Substitutions in a minibinder against an actinomycete carrier domain

The target was a carrier domain-containing protein from Actinomycetes.

Target sequence: MLHSTGMTDQLMASPRSERRTVLEEIVVAEFKTALLMPDDEELPLEDSFFELGMTSLLLTMVKQRLEERLGRGISSTALFNQPTVERLTDHLASDVLADVFEAN

Starting binder sequence: SNGRRAALRPKVLRMFEAMTIPEIRQNLIDFRALDKKYKKKLREESSGKRRKLIKAMLSGFKVDLEALEEVLAIKLRNAQ

Predicted complex (target, then binder):
Amino acid sequence: MLHSTGMTDQLMASPRSERRTVLEEIVVAEFKTALLMPDDEELPLEDSFFELGMTSLLLTMVKQRLEERLGRGISSTALFNQPTVERLTDHLASDVLADVFEAN
Amino acid sequence: SNGRRAALRPKVLRMFEAMTIPEIRQNLIDFRALDKKYKKKLREESSGKRRKLIKAMLSGFKVDLEALEEVLAIKLRNAQ
């Protein structure tokens, strides 16, 4: 069971080449929860989550859950500018967690 | 709207019902501001792809705003 303070430690313990995949899995899980998708349903990573039915309230829930798990603030504007799981994950890796993704 | 929005509506209502009246009022302010912002962005956007995305965002804001207004009315009646 992961605590929010331990998530960045888990990412840093992973090889650099695997960190993006681990982060993506975290993001996918939160979006599936918000969208009421069963675990075995595939979440389209390159489709707009707004076209999948996301609302602003549900997106705020995802933001708050991710902030808790990552121990980092995430801009609400960034979520609207990066409206697919693929783009949001890239933004998290390159901006919010840049130090984590640069660490050995 | 699509079938997932209809399936999600009860969840959205339950989340707002769990909030206090001041929290609901603040959410109304925030979501009305977002709605206004993205209606302006839609007027300025020429790309068909980006316009479709903004329209999907606005559809989501509408679900939230309608649910907020409904829940607020119920809570105000129950507080009498």
């Amino acid at each position: 069971m992961l605590h929010s303070t331990g998530m960045t430690d888990q990412l840093m313990a992973s090889p650099r080449s695997e960190r993006r995949t681990v982060l993506e899995e975290i993001v996918v899980a939160e979006f599936k929860t918000a969208l009421l998708m069963p675990d075995d349903e595939e979440l389209p990573l390159e489709d707009s989550f707004f076209e999948l039915g996301m609302t602003s309230l549900l997106l705020t829930m995802v933001k708050q859950r991710l902030e808790e798990r990552l121990g980092r603030g995430i801009s609400s504007t960034a979520l609207f500018n990066q409206p697919t799981v693929e783009r949001l994950t890239d933004h998290l890796a390159s901006d919010v967690l840049a130090d984590v993704f640069e660490a050995n | 709207s699509n079938g997932r929005r209809a399936a999600l509506r009860p969840k959205v209502l339950r989340m707002f019902e769990a909030m206090t009246i001041p929290e609901i009022r603040q959410n109304l302010i925030d979501f009305r501001a977002l709605d206004k912002k993205y209606k302006k962005k839609l007027r300025e956007e020429s790309s068909g792809k980006r316009r479709k995305l903004i329209k999907a965002m606005l559809s989501g804001f509408k679900v939230d705003l309608e649910a907020l207004e409904e829940v607020l009315a119920i809570k105000l009646r129950n507080a009498q």

All structures here were computed rather than measured, so every effect on binding is a prediction.

Candidate 1. Met57→Leu changed a residue in the binder's third helix that rested against target Phe50 and Phe80. With this substitution, predicted binding appeared greatly diminished relative to the starting design, which remained the parent. The variant could not be placed reliably on the target. Branched leucine may fit between these rings less well than the longer, flexible methionine.

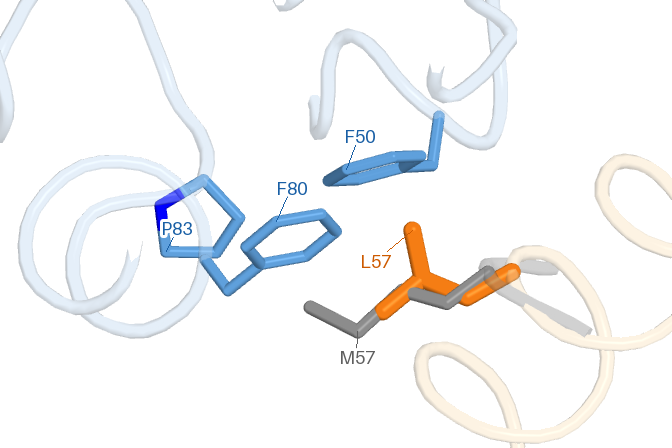
Met57→Leu, laid onto the parent's pose near target Phe50, Phe80 and Pro83, with the old side chain gray, the new one orange and target residues blue. Here and below, any dashes link polar atoms that lie close in one sampled model; the text follows the consensus of the predictions, so the two can differ.

Candidate 2. Phe16→Val replaced a ring in the binder's first helix that lay against target Leu57. When assessed, the candidate far outperformed the parent in predicted binding and became the new parent. Valine only grazed Leu57, so added contact did not explain the gain. The ring may have crowded this part of the interface.

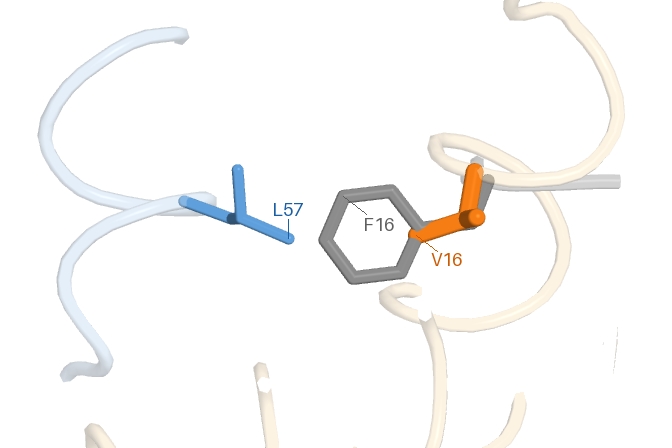
Phe16→Val beside target Leu57.

Candidate 3. Asp64→Glu lengthened a third-helix side chain that hydrogen-bonded to target Thr55 and the backbone of Ser56 and Leu57, and also leaned on Leu57. The substitution seemed to diminish predicted affinity sharply and was dropped. No dependable bound arrangement emerged. Backbone amides at the start of a helix suit a carboxylate, and the extra methylene probably pushed this one out of position.

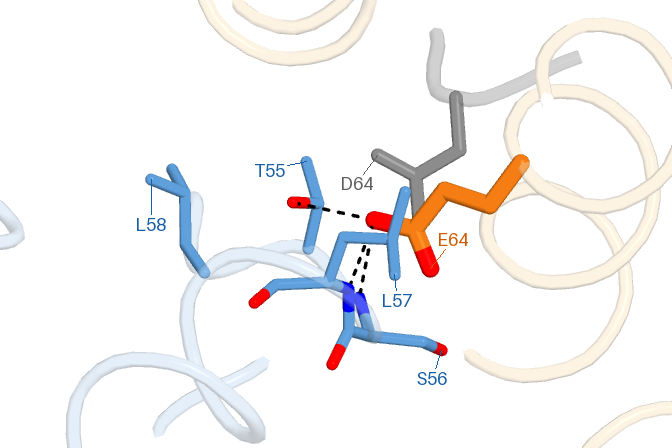
Asp64→Glu with target Thr55, Ser56, Leu57 and Leu58.

Candidate 4. Lys11→Leu altered a first-helix residue that hydrogen-bonded to the backbone of target Thr33 and touched Leu36, Leu58 and Met61. In its presence, modelled binding appeared essentially unaffected, and the parent was kept. Leucine retained only the Leu58 contact. Perhaps the lost hydrogen bond had barely repaid the cost of drawing lysine's charge out of water.

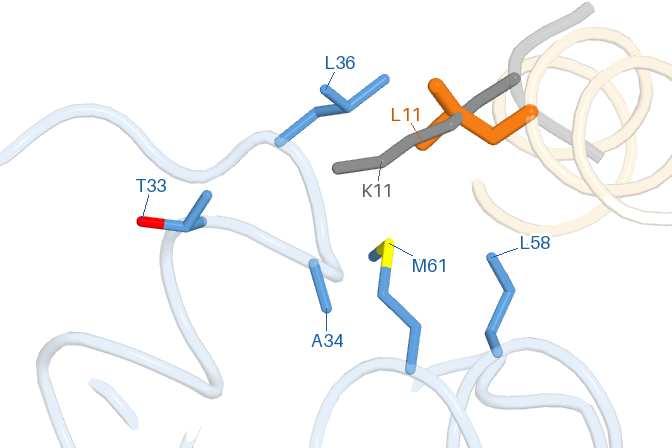
Lys11→Leu with target Thr33, Ala34, Leu36, Leu58 and Met61.

Candidate 5. Val12→Tyr enlarged a first-helix residue seated against target Leu58. The candidate fell far short of the parent in predicted binding and was set aside. Tyrosine reached target Thr55 as well as Leu58, but its ring was probably too bulky for a space that suited valine.

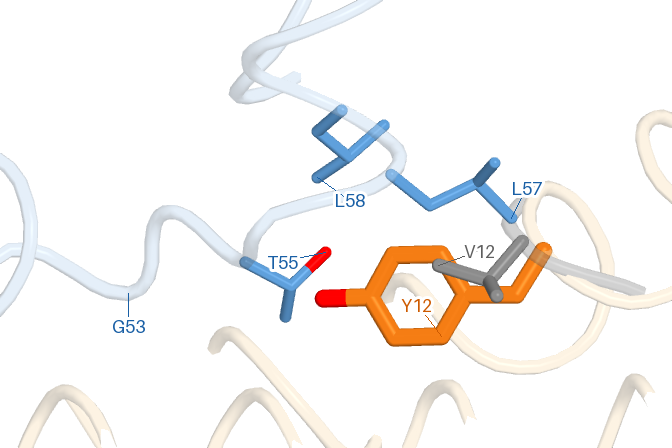
Val12→Tyr near target Gly53, Thr55, Leu57 and Leu58.

Candidate 6. Ala56→Met extended a small third-helix residue that touched target Phe50 and Glu51. This seemed to lower computed affinity greatly, so alanine stayed. Methionine kept both partners, but binder Met15 lost its contact with target Leu58. That distant loss suggested that the longer side chain shifted how the binder sat.

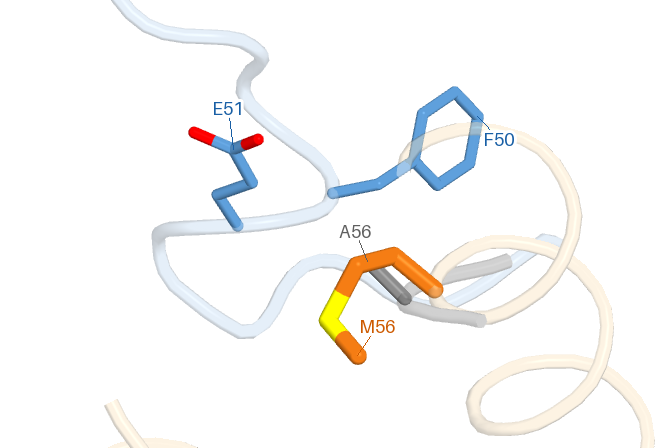
Ala56→Met beside target Phe50 and Glu51.

Candidate 7. Gly60→Met added a side chain where the binder's third helix only brushed target Met54 and Thr55. With methionine present, predicted binding appeared much weaker, and glycine was retained. The new side chain met target Phe50, Met54 and Thr55, and binder Asp64 gained packing against Ser56. However, binder Arg5 lost its hydrogen bond to the Phe50 backbone and its contact with Gly53. Glycine probably left room for this target loop to approach closely.

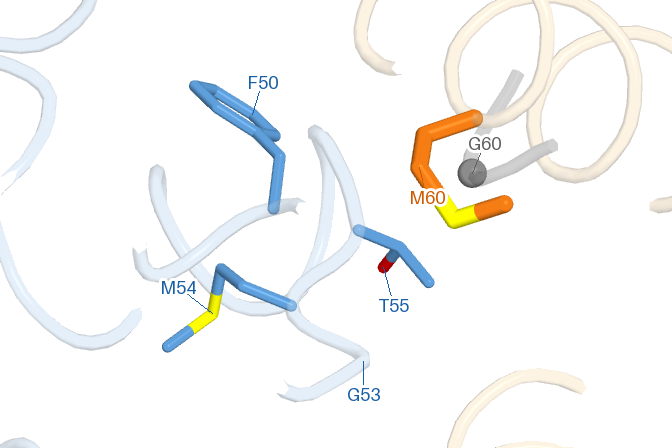
Gly60→Met with target Phe50, Gly53, Met54 and Thr55.

Candidate 8. Phe31→Val shortened a second-helix residue that lay against target Ser56 and Leu57. On assessment, the candidate outperformed the parent in predicted binding and replaced it, carrying both Val16 and Val31 forward. Valine scarcely reached Ser56, yet contacts formed elsewhere: binder Leu8 with target Gly53, binder Asn27 with target Leu57, and binder Tyr38 with target Phe80. Removing the ring likely let the surrounding helices settle closer.

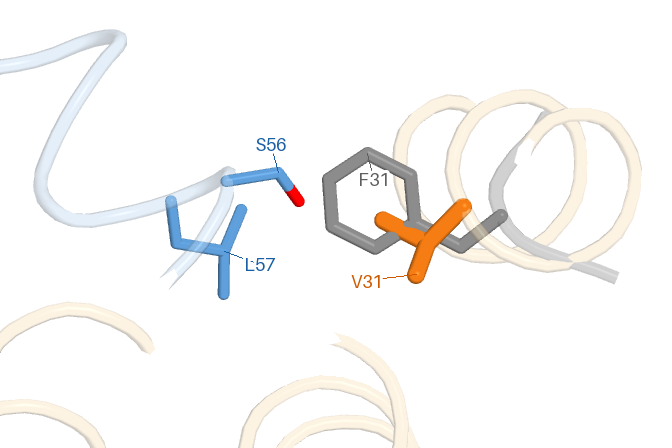
Phe31→Val beside target Ser56 and Leu57.

Candidate 9. Ala56→Arg put a positive charge where the binder's alanine met target Phe50 and Glu51. The substitution seemed to diminish predicted affinity and was not kept. Arginine lay along Glu51 and formed a salt bridge with it, but no longer touched Phe50. Since methionine had also fared poorly here, small size probably mattered more than charge pairing.

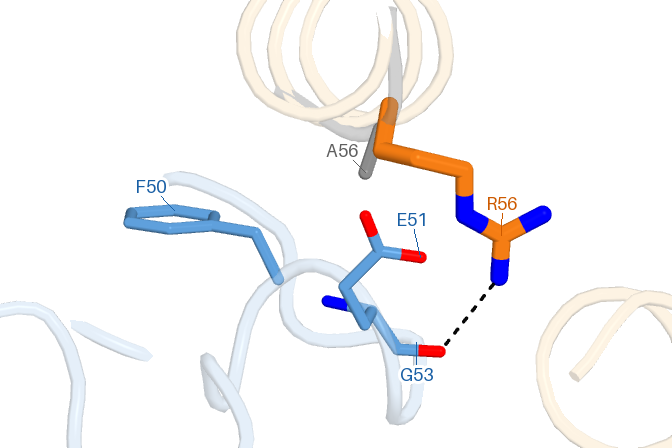
Ala56→Arg near target Phe50, Glu51 and Gly53.

Candidate 10. Met57→Trp placed a large ring at the third-helix position contacting target Phe50 and Phe80. In its presence, modelled binding appeared diminished, and the parent stood. Tryptophan kept both contacts, and binder Arg5 gained hydrogen bonds to the backbone of target Gly53 and Met54, but binder Leu53 came away from target Phe50 and Pro83. Together with the leucine result, this suggested a need for methionine's slender, adaptable shape.

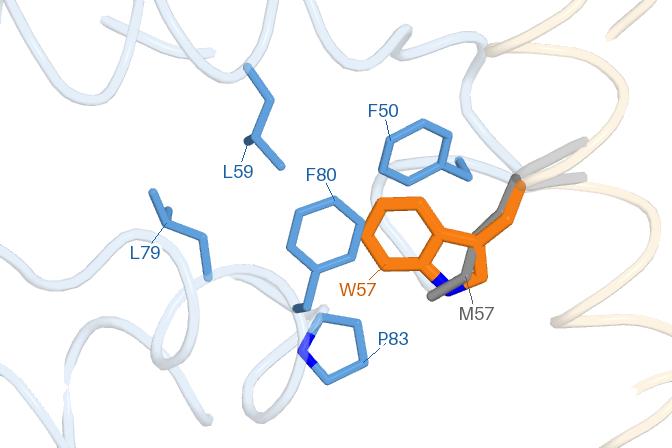
Met57→Trp with target Phe50, Leu59, Leu79, Phe80 and Pro83.

Candidate 11. Val12→Phe changed the first-helix valine resting on target Leu58. The candidate was predicted to underperform the parent by a wide margin and was dropped. Phenylalanine still touched Leu58, but binder Arg4 and Leu8 lost contact with target Met37 and Gly53, respectively, and binder Lys11 lost its hydrogen bond to the target's Ala34 backbone. The ring may have wedged the first helix away.

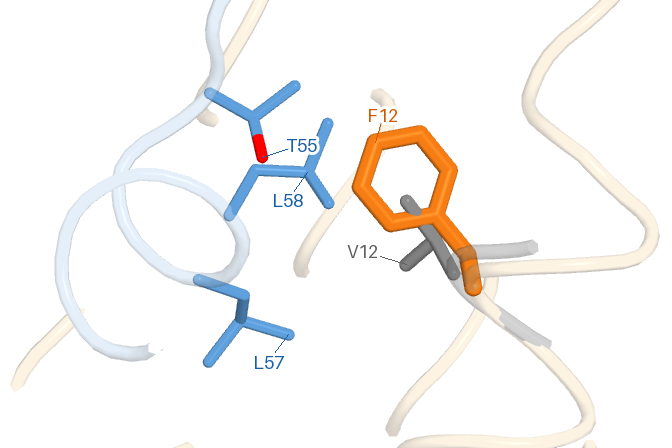
Val12→Phe near target Thr55, Leu57 and Leu58.

Candidate 12. Ser1→Asp altered the binder's amino-terminal loop residue, which made only glancing contact with target Glu51 and Leu52. It seemed to leave predicted affinity about intact, and serine stayed. The aspartate's backbone hydrogen-bonded to that of Glu51, but such a bond at a presumably mobile chain end may be worth little.

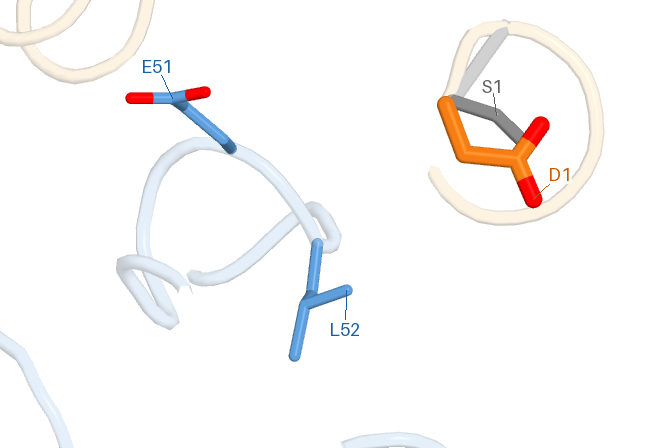
Ser1→Asp beside target Glu51 and Leu52.

Candidate 13. Lys11→Leu was tried on the current parent, where lysine hydrogen-bonded to the backbone of target Thr33 and Ala34 and touched Leu36, Leu58 and Met61. With leucine present, computed binding again appeared little changed, and lysine was kept. Leucine held only Leu36 and Leu58, suggesting that nonpolar contact, which either side chain could supply, was enough here.

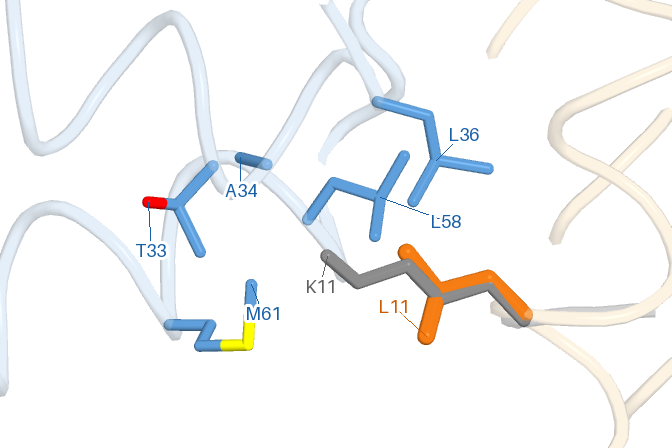
Lys11→Leu near target Thr33, Ala34, Leu36, Leu58 and Met61.

Candidate 14. Tyr38→Phe removed the hydroxyl from a second-helix ring that leaned on target Phe80. When assessed, the candidate ranked far below the parent in predicted binding and was discarded. Its position on the target was uncertain. The hydroxyl had shown no hydrogen bond to the target, so the contacts did not explain the loss.

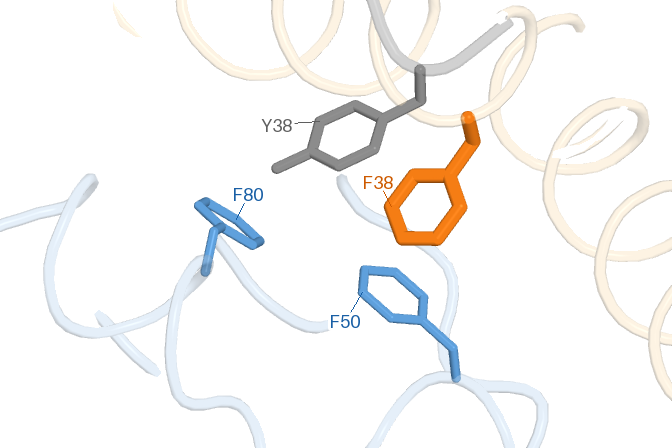
Tyr38→Phe with target Phe50 and Phe80.

Candidate 15. Val12→Tyr was tried on the current parent, whose valine still sat against target Leu58. It again seemed to reduce predicted affinity severely, and valine stayed. Tyrosine touched target Leu57 and Leu58, and binder Arg5 gained hydrogen bonds to the backbone of Gly53 and Met54. However, binder Leu8 parted from target Gly53, while binder Lys11 lost its Leu58 contact and its bond to the Ala34 backbone. Every ring tried here fared badly, which pointed to limited room.

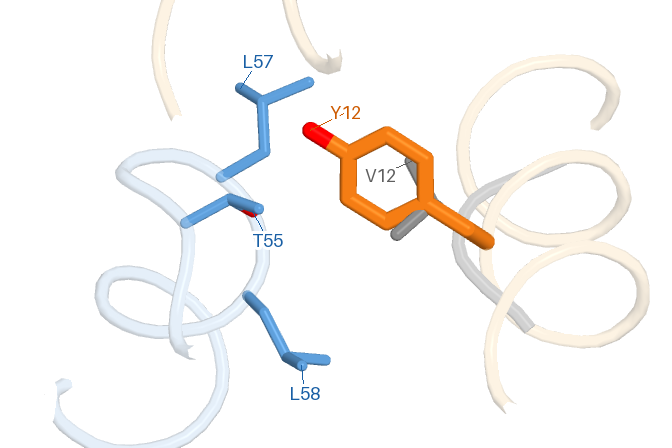
Val12→Tyr with target Thr55, Leu57 and Leu58.

Candidate 16. Ala73→Pro changed a residue late in the binder's third helix that had no consistent contact with the target. In its presence, predicted binding appeared largely unaffected, and the parent was retained. Proline likewise made no lasting contact, although binder Met19 now reached target Leu57. Proline usually disrupts helices, but any distortion here may have been too remote to matter.

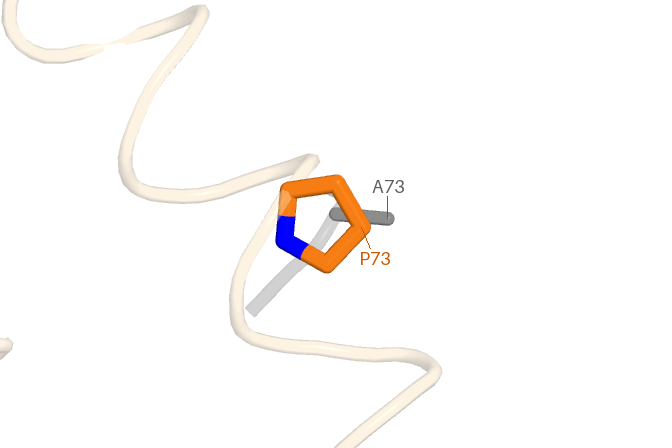
Ala73→Pro, with no target residue near enough to be drawn.

The best design overall was candidate 8, carrying Phe16→Val and Phe31→Val. It ranked far above the starting design in predicted binding, and its interface was modelled with confidence.

Final binder sequence: SNGRRAALRPKVLRMVEAMTIPEIRQNLIDVRALDKKYKKKLREESSGKRRKLIKAMLSGFKVDLEALEEVLAIKLRNAQ

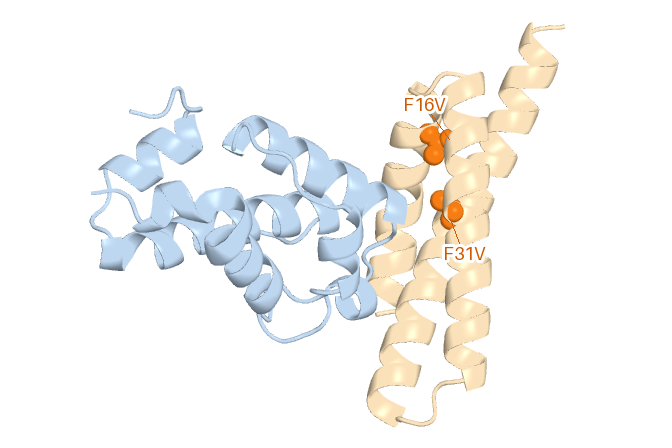
The whole final complex, with the target pale blue, the binder pale orange, and the Val16 and Val31 side chains as orange spheres.

The predictions favored a binder that fitted closely around target Thr55 to Leu58. Binder Asp64 supplied a short carboxylate for hydrogen bonds to target Thr55, Ser56 and Leu57, and glutamate could not replace it. On the target's Phe50, Phe80 and Pro83 patch, the favored arrangement had flexible methionine at binder position 57 and tyrosine at 38, supported by Leu34, Leu53 and Phe61. In the binder's first helix, nonpolar Leu8, Val12 and Met15 covered target Leu58, while Arg4 and Arg5 hydrogen-bonded to the target backbone and Arg4 paired with target Glu41. Among those supporting and first-helix residues, only Val12 was varied, so the others' roles rested on modelled contacts alone. Binder position 11 accepted either lysine or leucine.

Elsewhere, the predictions favored small binder side chains: valine over aromatic rings at 12, 16 and 31, alanine at 56 and glycine at 60. They disfavored extra bulk at these positions, even when it brought a new contact or a salt bridge.